# Editing a nanobody against PtsN

The target is the PTS IIA-like nitrogen regulatory protein PtsN.

Target sequence: MKISELLAPERIRIAAEAGGKKRALEILSELLADTSQDLSRNQVFTSMLGRERLGSTAIGSGIAIPHGRIEGLEESIGAFIRLQDAVDFDAADGAPVDMLFALIVPSQCAEEHLNALAALAHMFSHADFCDMLRKAEGPEDICKLLRGFETEAQQSPA

Starting nanobody, numbered sequentially along the chain: QVQLVESGGGLVQAGGSLRLSCAASGSIFPIDEFGWYRQAPGKQRDFLAVIDLDGRAAYADSVKGRFTISRDNAKNTAYLQMNSLKVEDTAVYYCAAVSLYYGGGRYWGQGTQVTVSS

Structure prediction before any mutation:
Amino acid sequence: MKISELLAPERIRIAAEAGGKKRALEILSELLADTSQDLSRNQVFTSMLGRERLGSTAIGSGIAIPHGRIEGLEESIGAFIRLQDAVDFDAADGAPVDMLFALIVPSQCAEEHLNALAALAHMFSHADFCDMLRKAEGPEDICKLLRGFETEAQQSPA
Amino acid sequence: QVQLVESGGGLVQAGGSLRLSCAASGSIFPIDEFGWYRQAPGKQRDFLAVIDLDGRAAYADSVKGRFTISRDNAKNTAYLQMNSLKVEDTAVYYCAAVSLYYGGGRYWGQGTQVTVSS
Repeated sequence: MKISELLAPERIRIAAEAGGKKRALEILSELLADTSQDLSRNQVFTSMLGRERLGSTAIGSGIAIPHGRIEGLEESIGAFIRLQDAVDFDAADGAPVDMLFALIVPSQCAEEHLNALAALAHMFSHADFCDMLRKAEGPEDICKLLRGFETEAQQSPA
Repeated sequence: QVQLVESGGGLVQAGGSLRLSCAASGSIFPIDEFGWYRQAPGKQRDFLAVIDLDGRAAYADSVKGRFTISRDNAKNTAYLQMNSLKVEDTAVYYCAAVSLYYGGGRYWGQGTQVTVSS
């Protein structure tokens, strides 16, 4: 699974402002719906919020991976935001979240969802890589970092 | 930290049914995704089914209509109900799980043998 294929610069926002979890999910839903396919903002938001209500998607260290399945979606896509001010996301480590990668997949997607989610969790477990994402100056730099991470990971599978 | 234990495998006649279980331990948080795979001798591991935390499932074409994945979130356990079994279903069956916590990633069970006799 190539994480870099999930993002495009128009689905990345590095200076987003959100007052809380719900607003962060709304921003991500806007990015996913407005730049890709015939998606409804409400459809995307409802799916990700529904997943969030079953337990926080915050993975620790200020990072969350909101996700959901979407009827009518043809290919998996992602959105990334970095928040100006971190927000409470009910994380197990108590840390507020300032970086979010949302992932939506087709409702009929079988193995791809499991693979993509696992790859994202693995990538964000690398603290030095997360530091680079926090220091990136724009959406194109985020995309470049993701491509670089995948190239190195493919050449050195542990 | 997450550990997966499959159970419920065994010998069954063609046309029969079997129910596999996969219990996840070592996490107080729900497993985000469960999947089932199988591997016959000399073959690649094949994807069968996946279920997300809200219970939405997807299947490989080869098992649609015959296999049903389900989960019990309170027990952090997934199930695979296998009906109308064929000799070609003979394989070691593996549970997979994705956890977002504790470094994240994918976990595998050790597998349970299913043997379908004609």

All structures and binding outcomes here are computed predictions, not measurements.

## 1. F29L, V98R and S99N

In the binder, F29 (CDR1) rests on target A92, V98 (CDR3) sits against target helix residues L114, L117 and A118, and S99 grazes target A121. What happens when all three change?

Result: The edits are predicted to be neutral, so the starting design remains the template. The pose shifts: L29 still meets target A92, R98 keeps only A118, and N99 has no steady partner. Hydrogen bonds to target H67 and H113 disappear, perhaps offset by new contacts from CDR2.

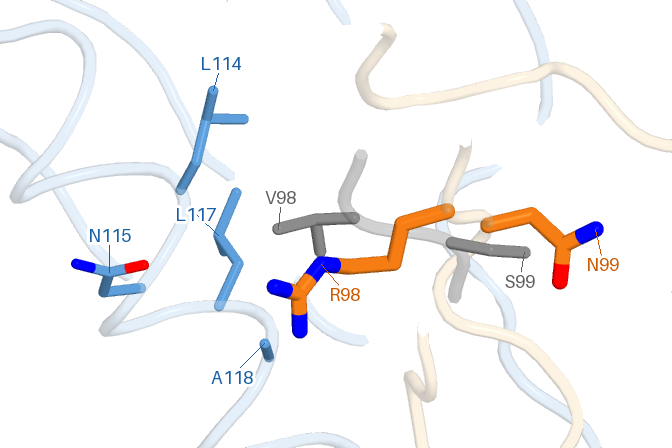
V98R and S99N near target L114, N115, L117 and A118, with old side chains gray, new ones orange and target residues blue. The close-ups each come from a single predicted structure, whose polar contacts are dashed; a bond that most other predictions lack is treated as absent in the text.

## 2. D32F, L53F and L100V

Binder D32 (CDR1) forms a salt bridge with target R51, hydrogen-bonds to H67 and touches L117. Binder L53 (CDR2) meets target L54, while L100 (CDR3) covers target T57, I59 and L117. How do two phenylalanines and a valine compare?

Result: The variant ranks far worse, and no reliable pose emerges. Phenylalanine cannot replace the charged interactions of D32, a plausible cause, though the other edits may contribute.

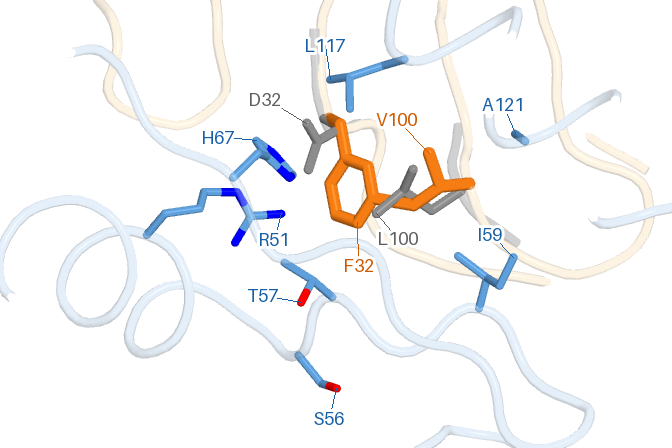
L100V and D32F near target R51, T57, I59, H67 and L117.

## 3. G104P

Binder G104, in CDR3, only brushes target A121. What does proline do here?

Result: The edit is expected to enhance affinity, and it enters the template. P104 nestles against target I59 and A121, and binder Y101 now reaches target A92. The ring probably supplies nonpolar surface that glycine lacks, and it may also stiffen the loop.

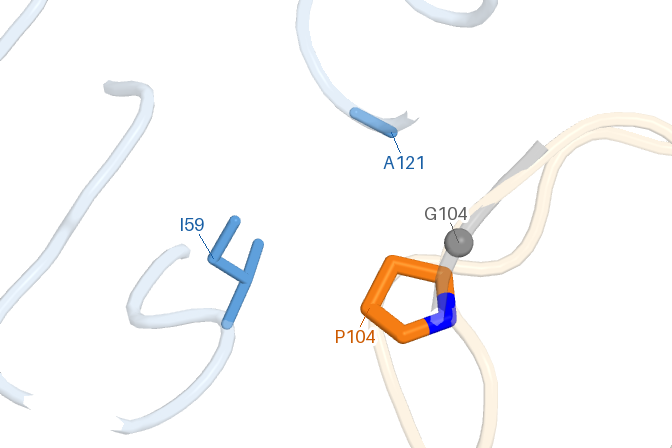
G104P beside target I59 and A121.

## 4. F34Y, G35V and V98Y

Binder F34 and G35, at the end of CDR1, have only glancing contact with target L114. Binder V98 lies on target L114, L117 and A118. What follows from enlarging all three?

Result: By the model, this design is far less likely to bind, and it has no dependable pose. Added bulk may crowd the target helix or the nanobody's own interior, but the edits cannot be judged separately.

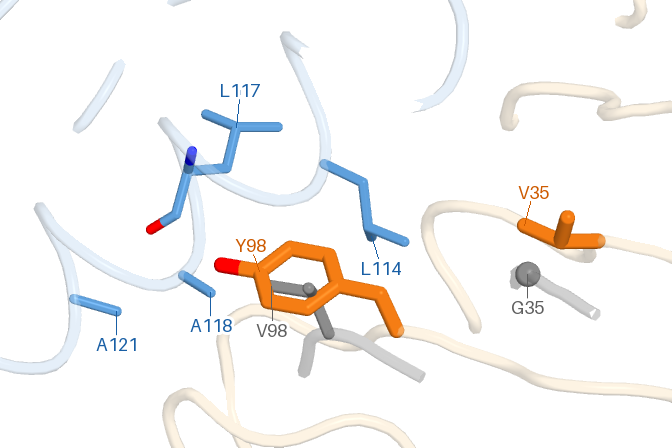
V98Y and G35V near target L114, L117, A118 and A121.

## 5. F34L, L53Y and P104L

Binder F34 skims target L114, L53 leans on target L54, and P104 fits against target I59 and A121. How does this set fare?

Result: It is predicted to be strongly deleterious. Y53 adds contact with target R51, but L34 has no stable target partner and L104 merely grazes A121. Other contacts rearrange, and binder E33 loses its hydrogen bond to target H113. Giving up the proline's packing probably explains part of the drop.

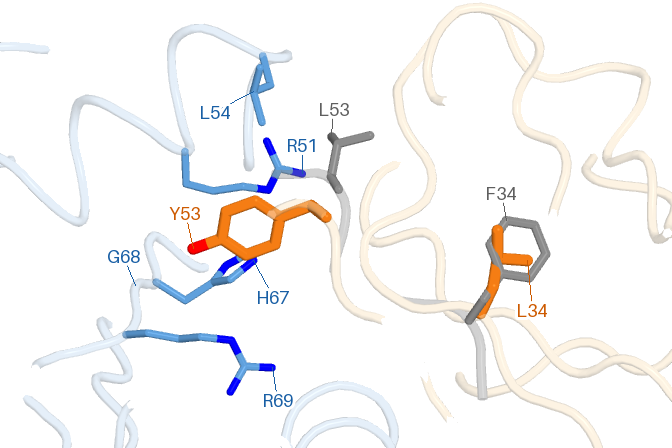
L53Y and F34L with target R51, L54, H67 and R69.

## 6. D54M

Binder D54, in CDR2, lies against target L54. Does it matter if methionine replaces this acid?

Result: The design ranks about the same, and the template is unchanged. M54 touches target G50 as well as L54, while binder R56 sits close to the likewise positive target R69. Extra packing and repulsion may cancel, or the position may simply matter little.

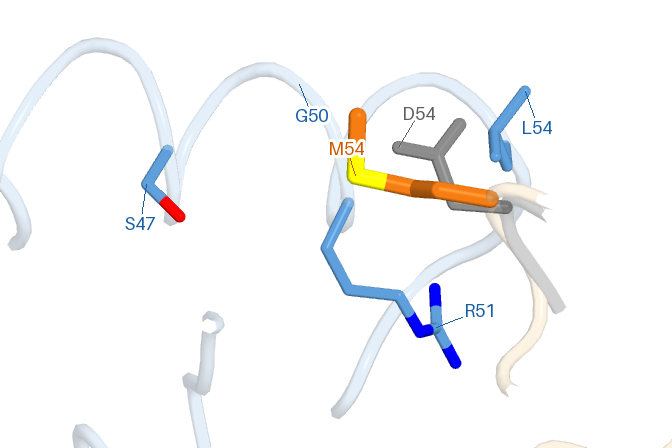
D54M near target S47, G50, R51 and L54.

## 7. F34Y, G35S and D54F

Binder F34 and G35 hardly reach target L114, and D54 contacts target L54. What comes of two added hydroxyl groups and a new aromatic ring?

Result: A large reduction in affinity is expected, and the model cannot place the nanobody confidently. Since position 54 accepts methionine, suspicion leans toward positions 34 and 35, both also changed in trial 4. Phenylalanine at 54 is not tested alone, however.

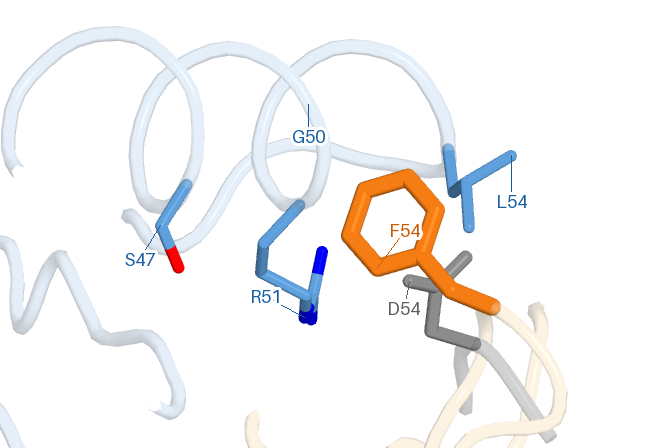
D54F near target S47, G50, R51 and L54.

## 8. D32Q, L100I and Y101L

Binder D32 pairs with target R51 and H67. In CDR3, L100 lies on target T57 and I59, while Y101 hydrogen-bonds to the backbone of target S56 and touches A92. What is the effect of replacing them together?

Result: The variant ranks far worse, with no trustworthy pose. Glutamine can hydrogen-bond but has no charge for a salt bridge, and leucine lacks tyrosine's ring and hydroxyl. Either loss could matter, as could isoleucine's different branching.

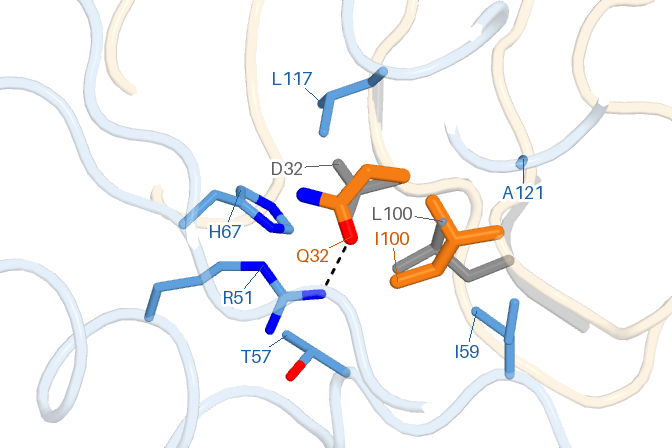
L100I and D32Q near target R51, T57, I59, H67 and L117.

## 9. D32Y

Binder D32 holds its salt bridge to target R51 and its hydrogen bond to H67. How does tyrosine perform as the sole edit?

Result: It is predicted to be strongly deleterious, leaving the pose unresolved. This time position 32 alone is responsible. Together with the phenylalanine and glutamine variants, the result suggests a need for negative charge, although the ring's bulk may also hurt.

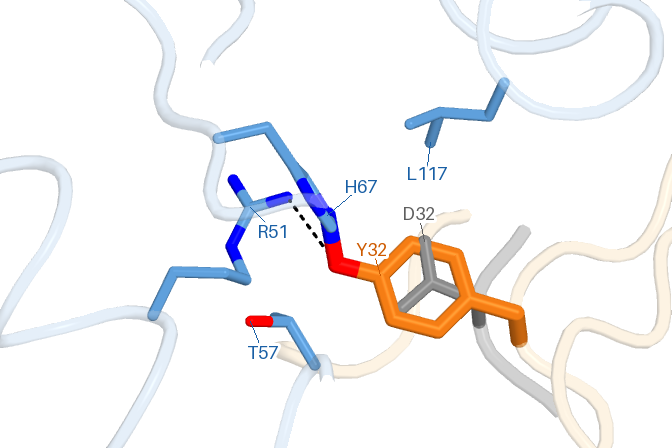
D32Y near target R51, T57, H67 and L117.

## 10. A58P

Binder A58, in CDR2, sits against target A110 at the start of a helix. What does proline bring to this position?

Result: The model finds the variant less likely to bind. P58 still meets target A110, so the contacts do not explain the decline. Proline's restricted backbone and missing amide hydrogen may disturb this stretch of the nanobody.

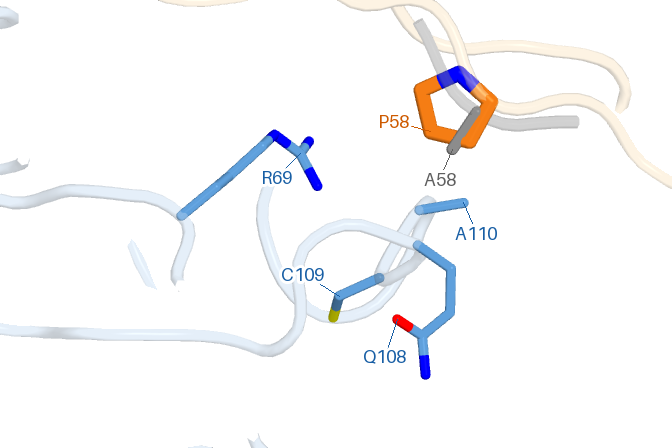
A58P near target R69, Q108, C109 and A110.

## 11. E33L

Binder E33, in CDR1, hydrogen-bonds to target H113 and lies against H113, L114 and L117. What happens when leucine takes its place?

Result: The edit is predicted to be beneficial and joins P104 in the template. L33 touches the same target residues without the hydrogen bond. Binder D32 and L100 regain contact with target L117, while Y101 leaves A92. This helix face is largely nonpolar, so leucine probably avoids the cost of partly burying a charge.

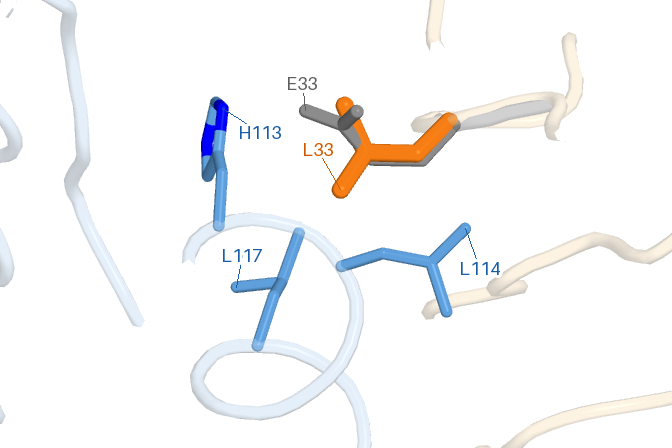
E33L against target H113, L114 and L117.

## 12. G35L

Binder G35 makes only marginal contact with target L114. How does a leucine here affect the design?

Result: The design ranks far worse and has no convincing pose. Valine and serine at this position also appear in variants without one, so there may be little room for any side chain. Sparse contact with the target need not mean free space.

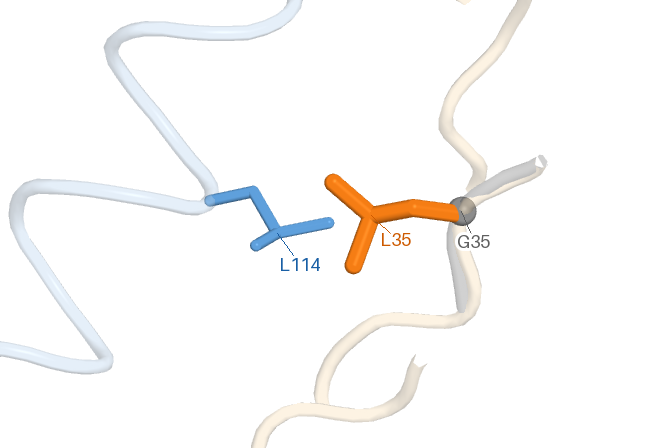
G35L near target L114, with the variant overlaid on the template's pose.

## 13. D32E, A58T and Y102P

Binder D32 engages target R51, H67 and L117, A58 rests on target A110, and Y102 (CDR3) has no steady target contact. What do these edits do in combination?

Result: They are expected to enhance affinity, and all three enter the template. E32 keeps the salt bridge and hydrogen bond, and leans on target H67 instead of L117. T58 stays on target A110, and P102 has no steady partner. Binder Y101 trades its hydrogen bond to target S56 for packing against I59, A92 and D93, while L100 and R106 each give up some packing. Glutamate preserves the charge that position 32 seems to need, and proline may reshape CDR3, but no single edit can be credited.

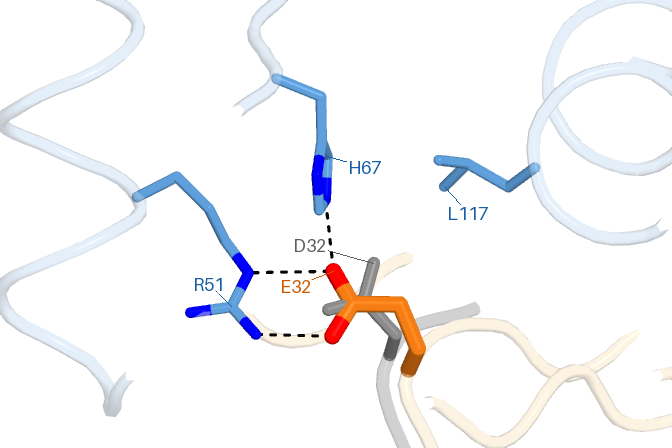
D32E near target R51, H67 and L117.

## 14. L53M, L100Q and G105Q

Binder L53 contacts target L54, and L100 covers target T57 and I59. Binder G105 (CDR3) lightly brushes target A118, A121 and H122. How do a methionine and two glutamines compare?

Result: The model rates this variant far less likely to bind. M53 adds contact with target R51, and Q105 only skims A121. Q100 hydrogen-bonds to target R51 and the S56 backbone but loses I59. The new bonds may not repay the lost nonpolar packing, though the other edits could share responsibility.

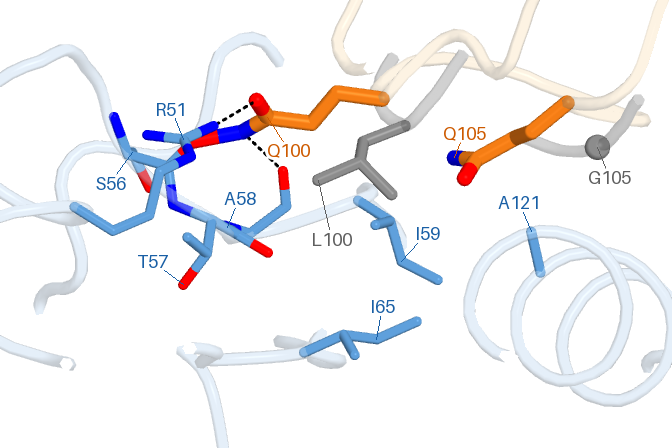
L100Q and G105Q near target R51, S56, T57, I59 and A121.

## 15. G35W, D52L and S99N

Binder G35 and S99 graze target L114 and A121, respectively, and D52 (CDR2) forms a salt bridge with target R69. What results from changing all three?

Result: The set is predicted to be strongly deleterious, and no credible pose is found. Tryptophan probably overfills position 35, and leucine cannot pair with the target arginine. S99N is a weaker suspect, since it also appears in the neutral first trial.

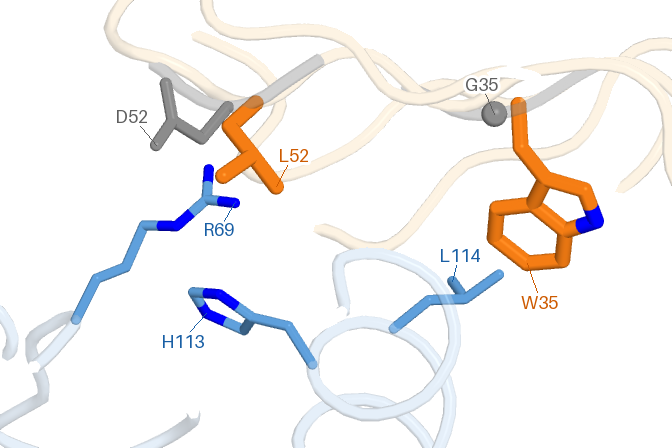
D52L and G35W near target R69, H113 and L114.

## The final design

The best design comes from trial 13 and carries D32E, E33L, A58T, Y102P and G104P. It ranks far better than the start, and its interface is predicted with confidence.

Final sequence: QVQLVESGGGLVQAGGSLRLSCAASGSIFPIELFGWYRQAPGKQRDFLAVIDLDGRATYADSVKGRFTISRDNAKNTAYLQMNSLKVEDTAVYYCAAVSLYPGPGRYWGQGTQVTVSS

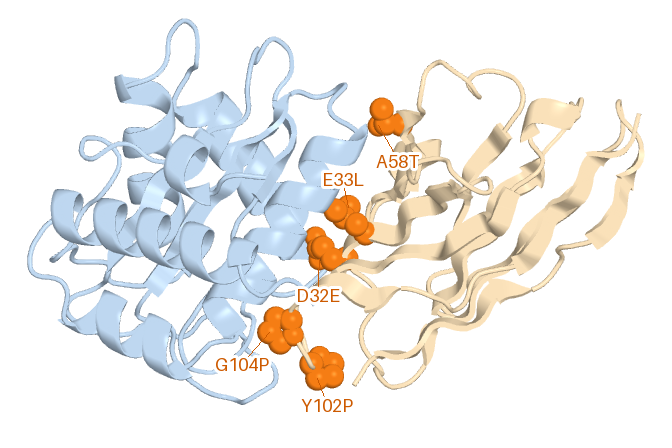
The final complex, with the target pale blue, the binder pale orange and side chains that differ from the start as orange spheres.

## What does PtsN want from a binder?

The predictions favor nonpolar side chains against the target helix spanning A110 to A118, supplied by binder L33, F47, V50 and V98. They also favor proline at binder 104, against target I59 and A121. These two regions hold the only gains traced to single edits, E33L and G104P. Nearby, binder L100 and Y101 cover the target loop around I59.

Around this packing, the predictions favor an acid at binder 32, facing target R51 and H67. Binder D52 pairs with target R69, and Y37 and R106 hydrogen-bond to target E111 and N115, though none of these three is tested alone. Binder position 54 accepts either aspartate or methionine.

The model disfavors losing the charge at binder 32, replacing glycine at 35 and placing proline at 58. Changes at binder 34, 53 and 100 also call for caution, although they appear only alongside other edits.